The target is a polymerase nucleotidyl transferase domain-containing protein from Alphaproteobacteria.

Target sequence: MTSRLAPVLDELRRAAPDLQRRGIVHAGVFGSVARGDERPDSDIDIVIEYDVERIGDILDLVTVADAIGGMVRRRLPGSRVDVADACMLRPPVRAAVQRDAVYAF

Starting binder sequence: SLKKAKRMLERSRDYLEENANDPEAEKVAEEGLSFLDENEGADDDGEKKIRRIIEYYIHALFSLVLRIRKR

Predicted complex (target, then binder):
Amino acid sequence: MTSRLAPVLDELRRAAPDLQRRGIVHAGVFGSVARGDERPDSDIDIVIEYDVERIGDILDLVTVADAIGGMVRRRLPGSRVDVADACMLRPPVRAAVQRDAVYAF
Amino acid sequence: SLKKAKRMLERSRDYLEENANDPEAEKVAEEGLSFLDENEGADDDGEKKIRRIIEYYIHALFSLVLRIRKR
């Protein structure tokens, strides 16, 4: 069984200059894909940190989140991608990200 | 700048009204805008505190939008 972690990290790393220009400071993978215990139908959980001062408005953030989902699905067709804001994680999810997340940048 | 933060909150509220119809998100947006209106005359030190609070509201709204658009 081949992990989806490396392909997702590769896509995020390739896109890092563009994502950083658009206000994303850090992006990583967490959840089952990051732990290495994913099922084929598991969601791909992505966490982002962004700089509010570099964002034009909420539509810019929506567009960036959609772009992240799109680039991952182009590399891994059929994947479900969940993008989360690192600053607003519920405590158990925050703990999991702190423990398991693998950052592309 | 507090003016940019206000515009972001107003646009976020408008987006959520048109696309989500989510009372929790609308309440968060209105609280942030009311907070800004009550504090527009703050000095430089007060402005830093206000900015941090407003950034929290922007993060909260964005997180709600991400939940609504989950894929």
């Amino acid at each position: 069984m081949t992990s989806r972690l490396a392909p997702v990290l590769d896509e995020l790393r390739r896109a890092a200059p563009d994502l950083q220009r658009r206000g994303i400071v850090h992006a990583g993978v967490f959840g089952s894909v990051a732990r290495g215990d994913e099922r084929p139908d598991s969601d791909i959980d992505i966490v982002i940190e962004y700089d509010v001062e570099r964002i034009g408005d909420i539509l810019d953030l929506v567009t960036v989140a959609d772009a992240i989902g799109g680039m991952v699905r182009r590399r891994l067709p059929g994947s479900r991608v969940d993008v989360a804001d690192a600053c607003m994680l519920r405590p158990p999810v925050r703990a999991a990200v702190q423990r398991d997340a693998v950052y592309a940048f | 700048s507090l003016k940019k933060a206000k515009r972001m909150l107003e646009r976020s509220r408008d987006y959520l009204e048109e696309n989500a119809n989510d009372p929790e998100a609308e309440k968060v947006a209105e609280e942030g805008l009311s907070f800004l209106d009550e504090n527009e005359g703050a000095d430089d030190d007060g402005e830093k505190k206000i900015r941090r609070i407003i950034e929290y509201y922007i993060h909260a709204l964005f997180s709600l939008v991400l939940r609504i658009r989950k894929r």

All structures and binding effects here are computed predictions, not experimental findings.

The first candidate changes the binder's methionine 8 to arginine, phenylalanine 62 to histidine and serine 63 to glutamine. On the target, Met8 touches Val52, Ile55 and Asp57; Phe62 touches Ile48, Tyr50, Leu61 and Asp85; and Ser63 touches Met88. Predicted engagement falls relative to the starting design, which remains the reference. No reliable bound arrangement emerges. Putting polar groups against largely greasy surfaces may be responsible.

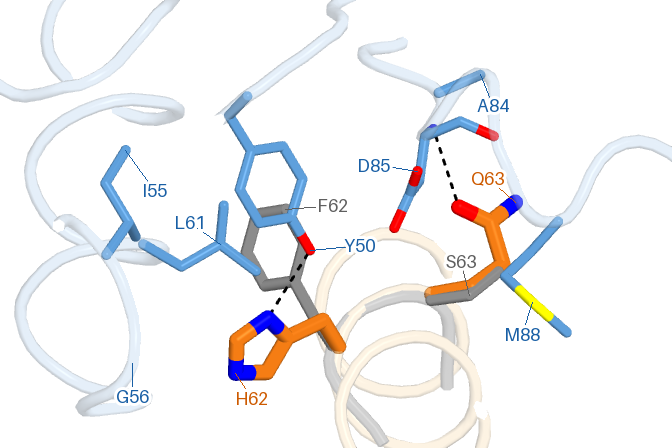
Phenylalanine 62 to histidine and serine 63 to glutamine near target Tyr50, Leu61 and Met88, with old side chains gray, new ones orange and target residues blue. Only one of the repeated predictions is pictured each time, with dashes for its possible hydrogen bonds; the discussion ignores those that don't recur across predictions.

Next comes arginine 71 to lysine, at the binder's tip, where arginine makes no lasting target contact. The variant is expected to bind about as well, and the reference stays. Lysine keeps the charge and likewise finds no partner.

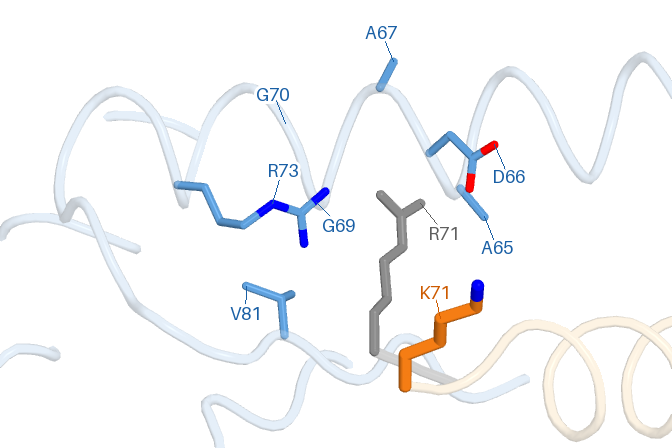
Arginine 71 to lysine, with target Asp66 and Arg73.

Lysine 49 to glutamate and glutamate 55 to alanine both fall in the binder's third helix. Lys49 has no steady partner, while Glu55 rests on target Val52, close to Glu53. Computed affinity improves, making this the reference. Ala55 keeps the Val52 contact and Glu49 stays unengaged. Relieving repulsion from target Glu53 is a plausible reason, though the substitutions are not tested separately.

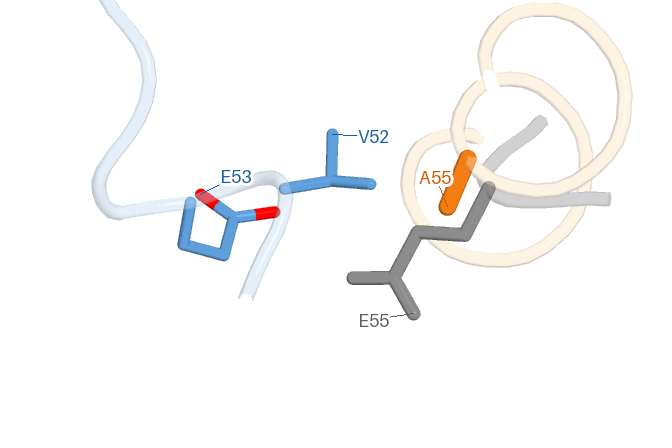
Glutamate 55 to alanine, with target Val52 and Glu53.

In the first helix, serine 12 to tryptophan replaces a small residue lying against target Ile58. Predicted engagement is comparable, so the reference stands. Tryptophan also reaches target Val62, but the binder's Phe62 loses touch with target Ile58, perhaps offsetting the gain.

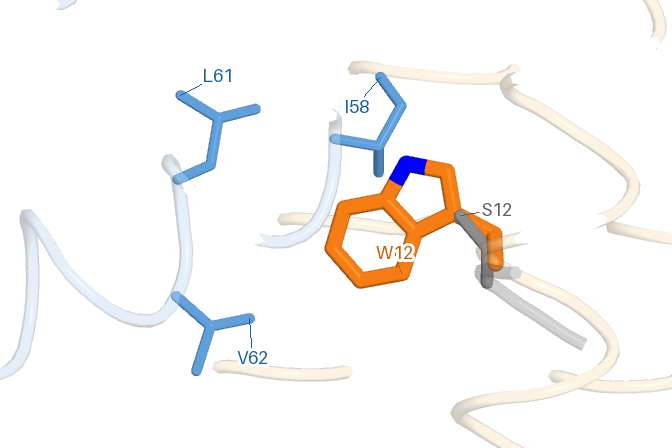
Serine 12 to tryptophan, with target Ile58, Leu61 and Val62.

Methionine 8 to isoleucine is paired with glutamate 30 to asparagine. Met8 contacts target Val52 and Asp57, whereas Glu30 has no regular target contact. The binder is predicted to be less able to bind, and both are dropped. Ile8 touches target Gly56 instead, and the binder's His59 loses its hydrogen bond to target Tyr50. With Asn30 unengaged, position 8 is the likelier cause.

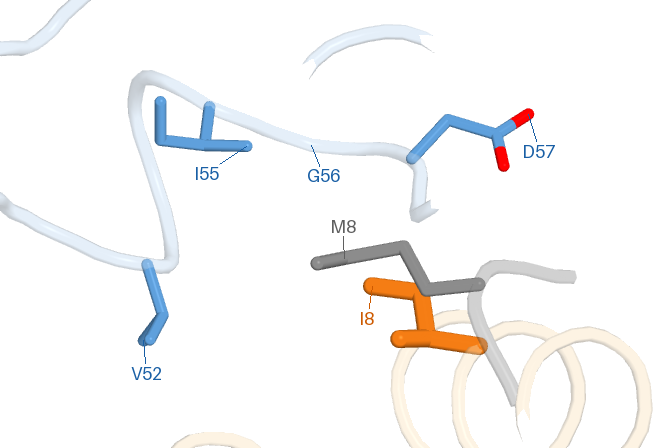
Methionine 8 to isoleucine, with target Val52, Gly56 and Asp57.

Another candidate combines proline 23 to alanine, glutamate 38 to alanine and alanine 60 to lysine. The first two, in the second helix, have no stable target contacts, and Ala60 just grazes target Met88. Modelled affinity rises, and all three enter the reference. Lys60 now lies against Met88, probably using its hydrocarbon stem, while the alanines may steady their helix. The credit cannot be divided among them.

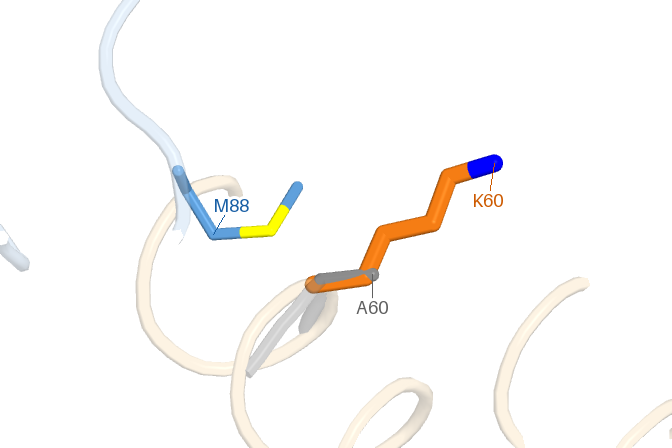
Alanine 60 to lysine, with target Met88.

Tyrosine 15 to tryptophan comes with isoleucine 58 to threonine and lysine 70 to methionine. Tyr15 covers target Ile58, Leu59 and Val62, the binder's Ile58 meets target Val52, and Lys70 forms a salt bridge with target Asp82. Predicted engagement drops sharply, and the reference is kept. Trp15 and Thr58 retain their partners, but Met70 trades the salt bridge for contact with target Val83. The missing charge pair and threonine's greater polarity could both contribute.

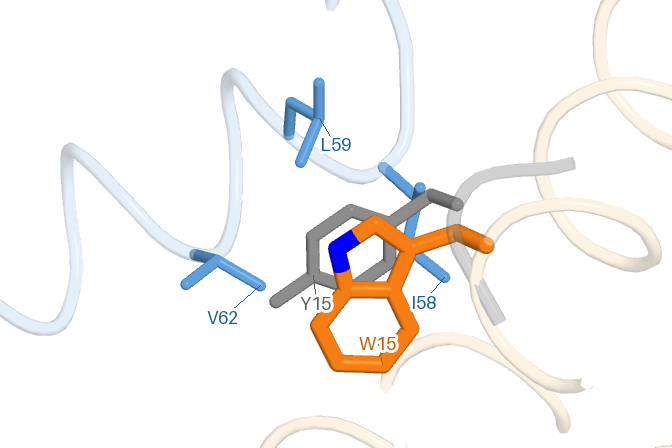
Tyrosine 15 to tryptophan, with target Ile58, Leu59 and Val62.

The next substitutions are arginine 11 to isoleucine, alanine 55 to aspartate and lysine 60 to tyrosine. Arg11 forms a salt bridge with target Asp57, while Ala55 and Lys60 touch target Val52 and Met88, respectively. The variant is expected to bind far less well and is set aside. Ile11 still touches Asp57 but cannot pair with its charge, Asp55 only brushes Val52, and Tyr60 stays on Met88. Losing the salt bridge while returning an acid to the vicinity of target Glu53 may explain the decline.

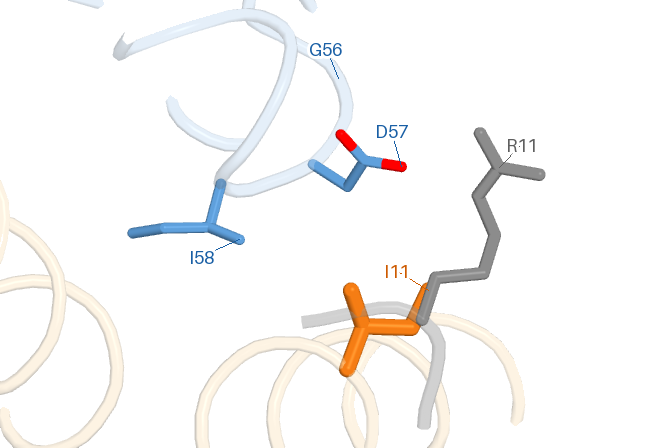
Arginine 11 to isoleucine, with target Gly56, Asp57 and Ile58.

Lysine 4 to glutamate joins leucine 61 to phenylalanine and leucine 66 to valine. Lys4 hydrogen bonds to the backbone of target Glu53, Leu61 contacts target Ile58, and Leu66 skims target Ala65, Val83 and Ala84. Computed affinity declines steeply, so none is kept. Glu4 and Phe61 both disengage, and Val66 merely grazes Val83. Glutamate cannot donate lysine's hydrogen bond and may be repelled by Glu53, although the other substitutions could matter too.

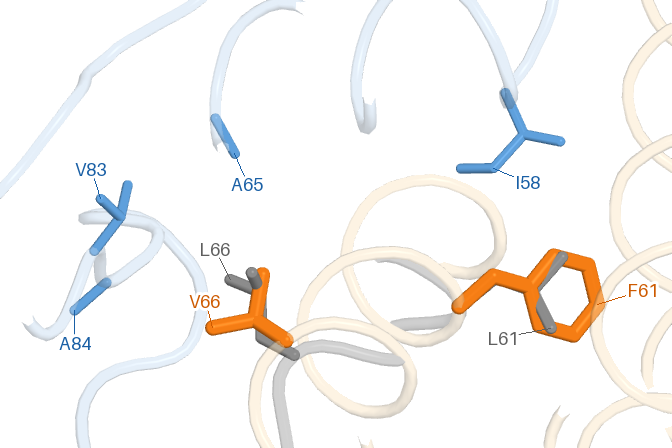
Leucine 66 to valine and leucine 61 to phenylalanine, with target Ile58, Ala65, Val83 and Ala84.

Methionine 8 to isoleucine now accompanies aspartate 45 to glutamate. In this reference Met8 lies on target Val52 and Gly56, and the loop residue Asp45 has no consistent partner. Predicted engagement is reduced, and the reference holds. Ile8 only skims target Ile55, Gly56 and Asp57, suggesting a looser fit, while Glu45 remains unengaged.

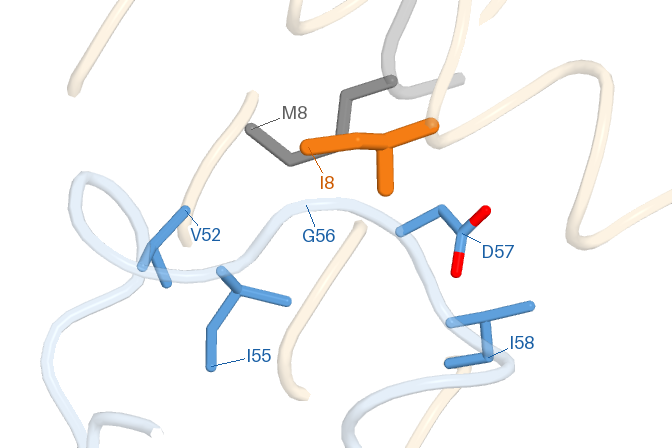
Methionine 8 to isoleucine, with target Val52 and the Ile55 to Ile58 stretch.

Methionine 8 to isoleucine is then tried alone, replacing the same residue on target Val52 and Gly56. The binder is predicted to bind less well, so methionine stays. Ile8 shifts to target Ile55 and Asp57, and the binder's Ser12 loses its hydrogen bond to the backbone of target Ile58. This isolates the cost: a short, branched side chain seems to follow this target loop less well than flexible methionine.

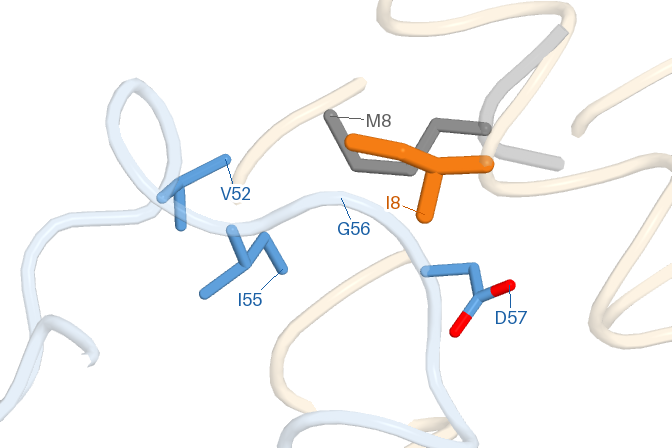
Methionine 8 to isoleucine, with target Val52, Ile55, Gly56 and Asp57.

A further candidate groups methionine 8 to isoleucine with leucine 66 to methionine and lysine 70 to glutamine. Met8 again starts on target Val52 and Gly56, Leu66 lightly touches target Ala65, Val83 and Ala84, and Lys70 pairs with target Asp82. Modelled affinity falls far below the reference, which is retained. Ile8 contacts target Asp57, Met66 meets target Val62 and Ala65, and Gln70 hydrogen bonds to the backbone of target Val83. The drop exceeds that for Ile8 alone, possibly because the salt bridge is also gone.

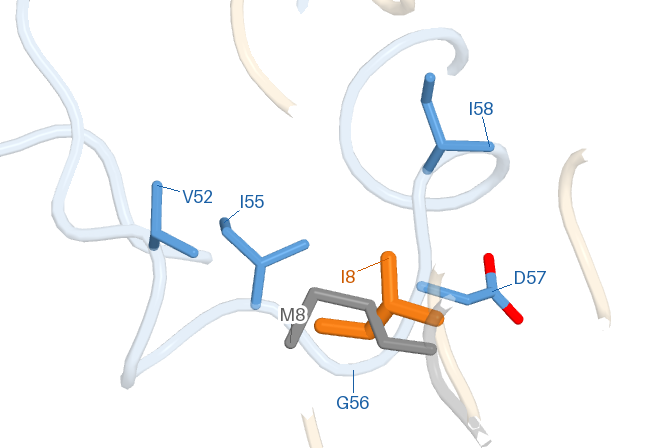
Methionine 8 to isoleucine, with target Val52, Gly56 and Asp57.

Tyrosine 15 to valine shrinks the side chain spanning target Ile58, Leu59 and Val62. Predicted engagement weakens, and tyrosine is kept. Valine reaches only Leu59, and neighboring contacts along the first helix rearrange. It is probably too small to cover this hydrophobic patch.

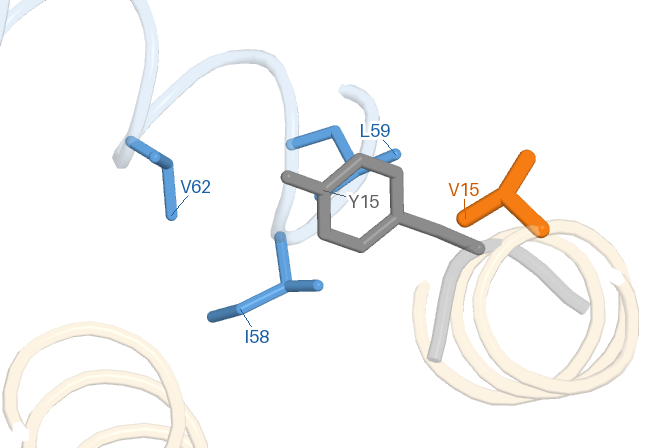
Tyrosine 15 to valine, with target Ile58, Leu59 and Val62.

Valine 65 to leucine lengthens a third-helix residue that touches target Val62. The variant is expected to bind better and becomes the reference. Leu65 keeps Val62 and adds target Leu59, while the binder's Lys4 gains a hydrogen bond to the backbone of target Ile55. Leucine's longer reach and stronger helical preference both plausibly help.

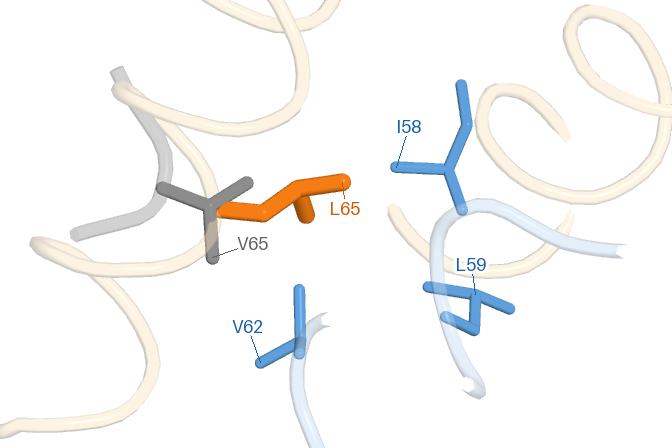
Valine 65 to leucine, with target Ile58, Leu59 and Val62.

Phenylalanine 62 to methionine replaces a ring nestled among target Ile48, Tyr50, Ile58, Leu61, Val62 and Asp85. Computed affinity declines greatly, so phenylalanine stays. Methionine loses Ile48 and Asp85, and the binder's Leu65 slips off target Leu59. The pocket appears to need a broad, flat ring as well as hydrophobicity.

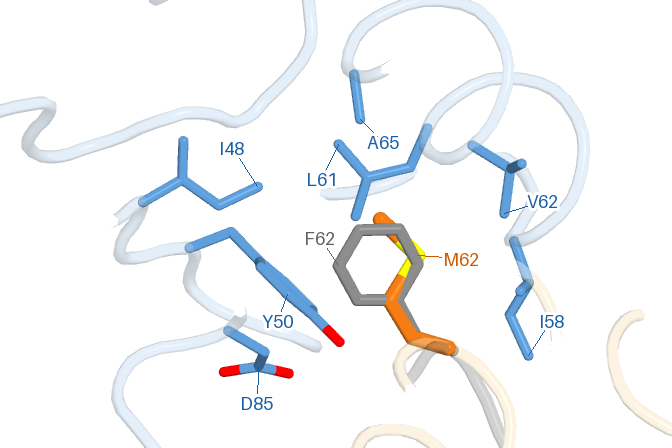
Phenylalanine 62 to methionine, with target Ile48, Tyr50, Leu61 and Asp85.

Leucine 9 to arginine alters a first-helix residue that only grazes target Ile58. Predicted engagement is much reduced, and the reference is unchanged. Arg9 finds no steady partner, the binder's Leu65 loses target Leu59, and its Arg67 ends up near the like-charged target Arg90. Leucine's slight contact hardly explains so large an effect, so it may instead help hold the binder's helices in place.

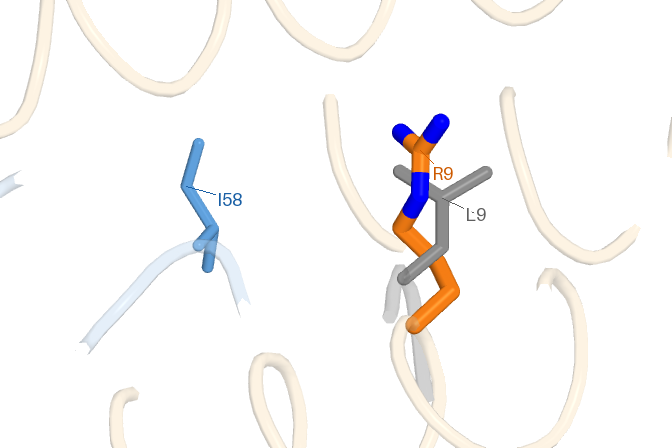
Leucine 9 to arginine, with target Ile58.

The best design overall is the candidate that introduced Leu65, which also carries Ala23, Ala38, Glu49, Ala55 and Lys60. It is predicted to bind far better than the starting design, with a confidently modelled interface.

Final binder sequence: SLKKAKRMLERSRDYLEENANDAEAEKVAEEGLSFLDANEGADDDGEKEIRRIIAYYIHKLFSLLLRIRKR

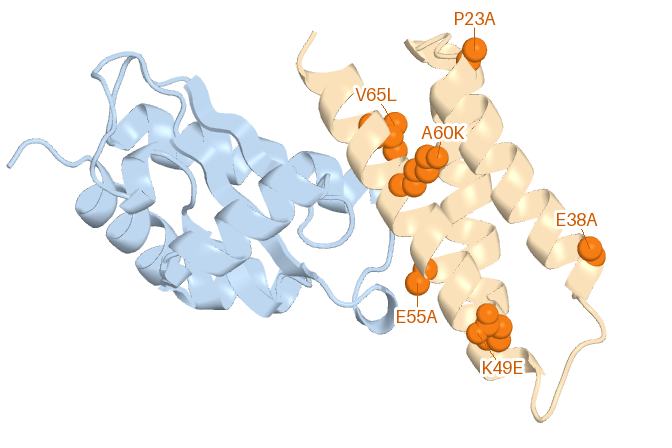
The final complex, with the target pale blue, the binder pale orange and side chains that differ from the start as orange spheres.

For this target, the predictions favor a hydrophobic center built on the binder's third helix. Phe62 fills the pocket by target Ile48, Tyr50 and Leu61, with His59 alongside, hydrogen bonding to target Tyr50 and Asp85. Leucine at 65 reaches target Leu59 and Val62, and the binder's Ile58 and Leu61 add nonpolar cover. The first helix does best with flexible methionine at 8, a large aromatic such as tyrosine at 15, and leucine at 9.

Around the rim, the models favor positive side chains facing the target's acidic residues: Lys4 and Arg51 near Glu53, and Arg69 near Asp66. Arg11 and Lys70 also seem worth keeping, as do a small neutral residue at 55 and lysine at 60 against target Met88, though these are only ever changed in combination. The predictions discourage acids near target Glu53, isoleucine at 8, arginine at 9, valine at 15 and giving up the phenyl ring at 62.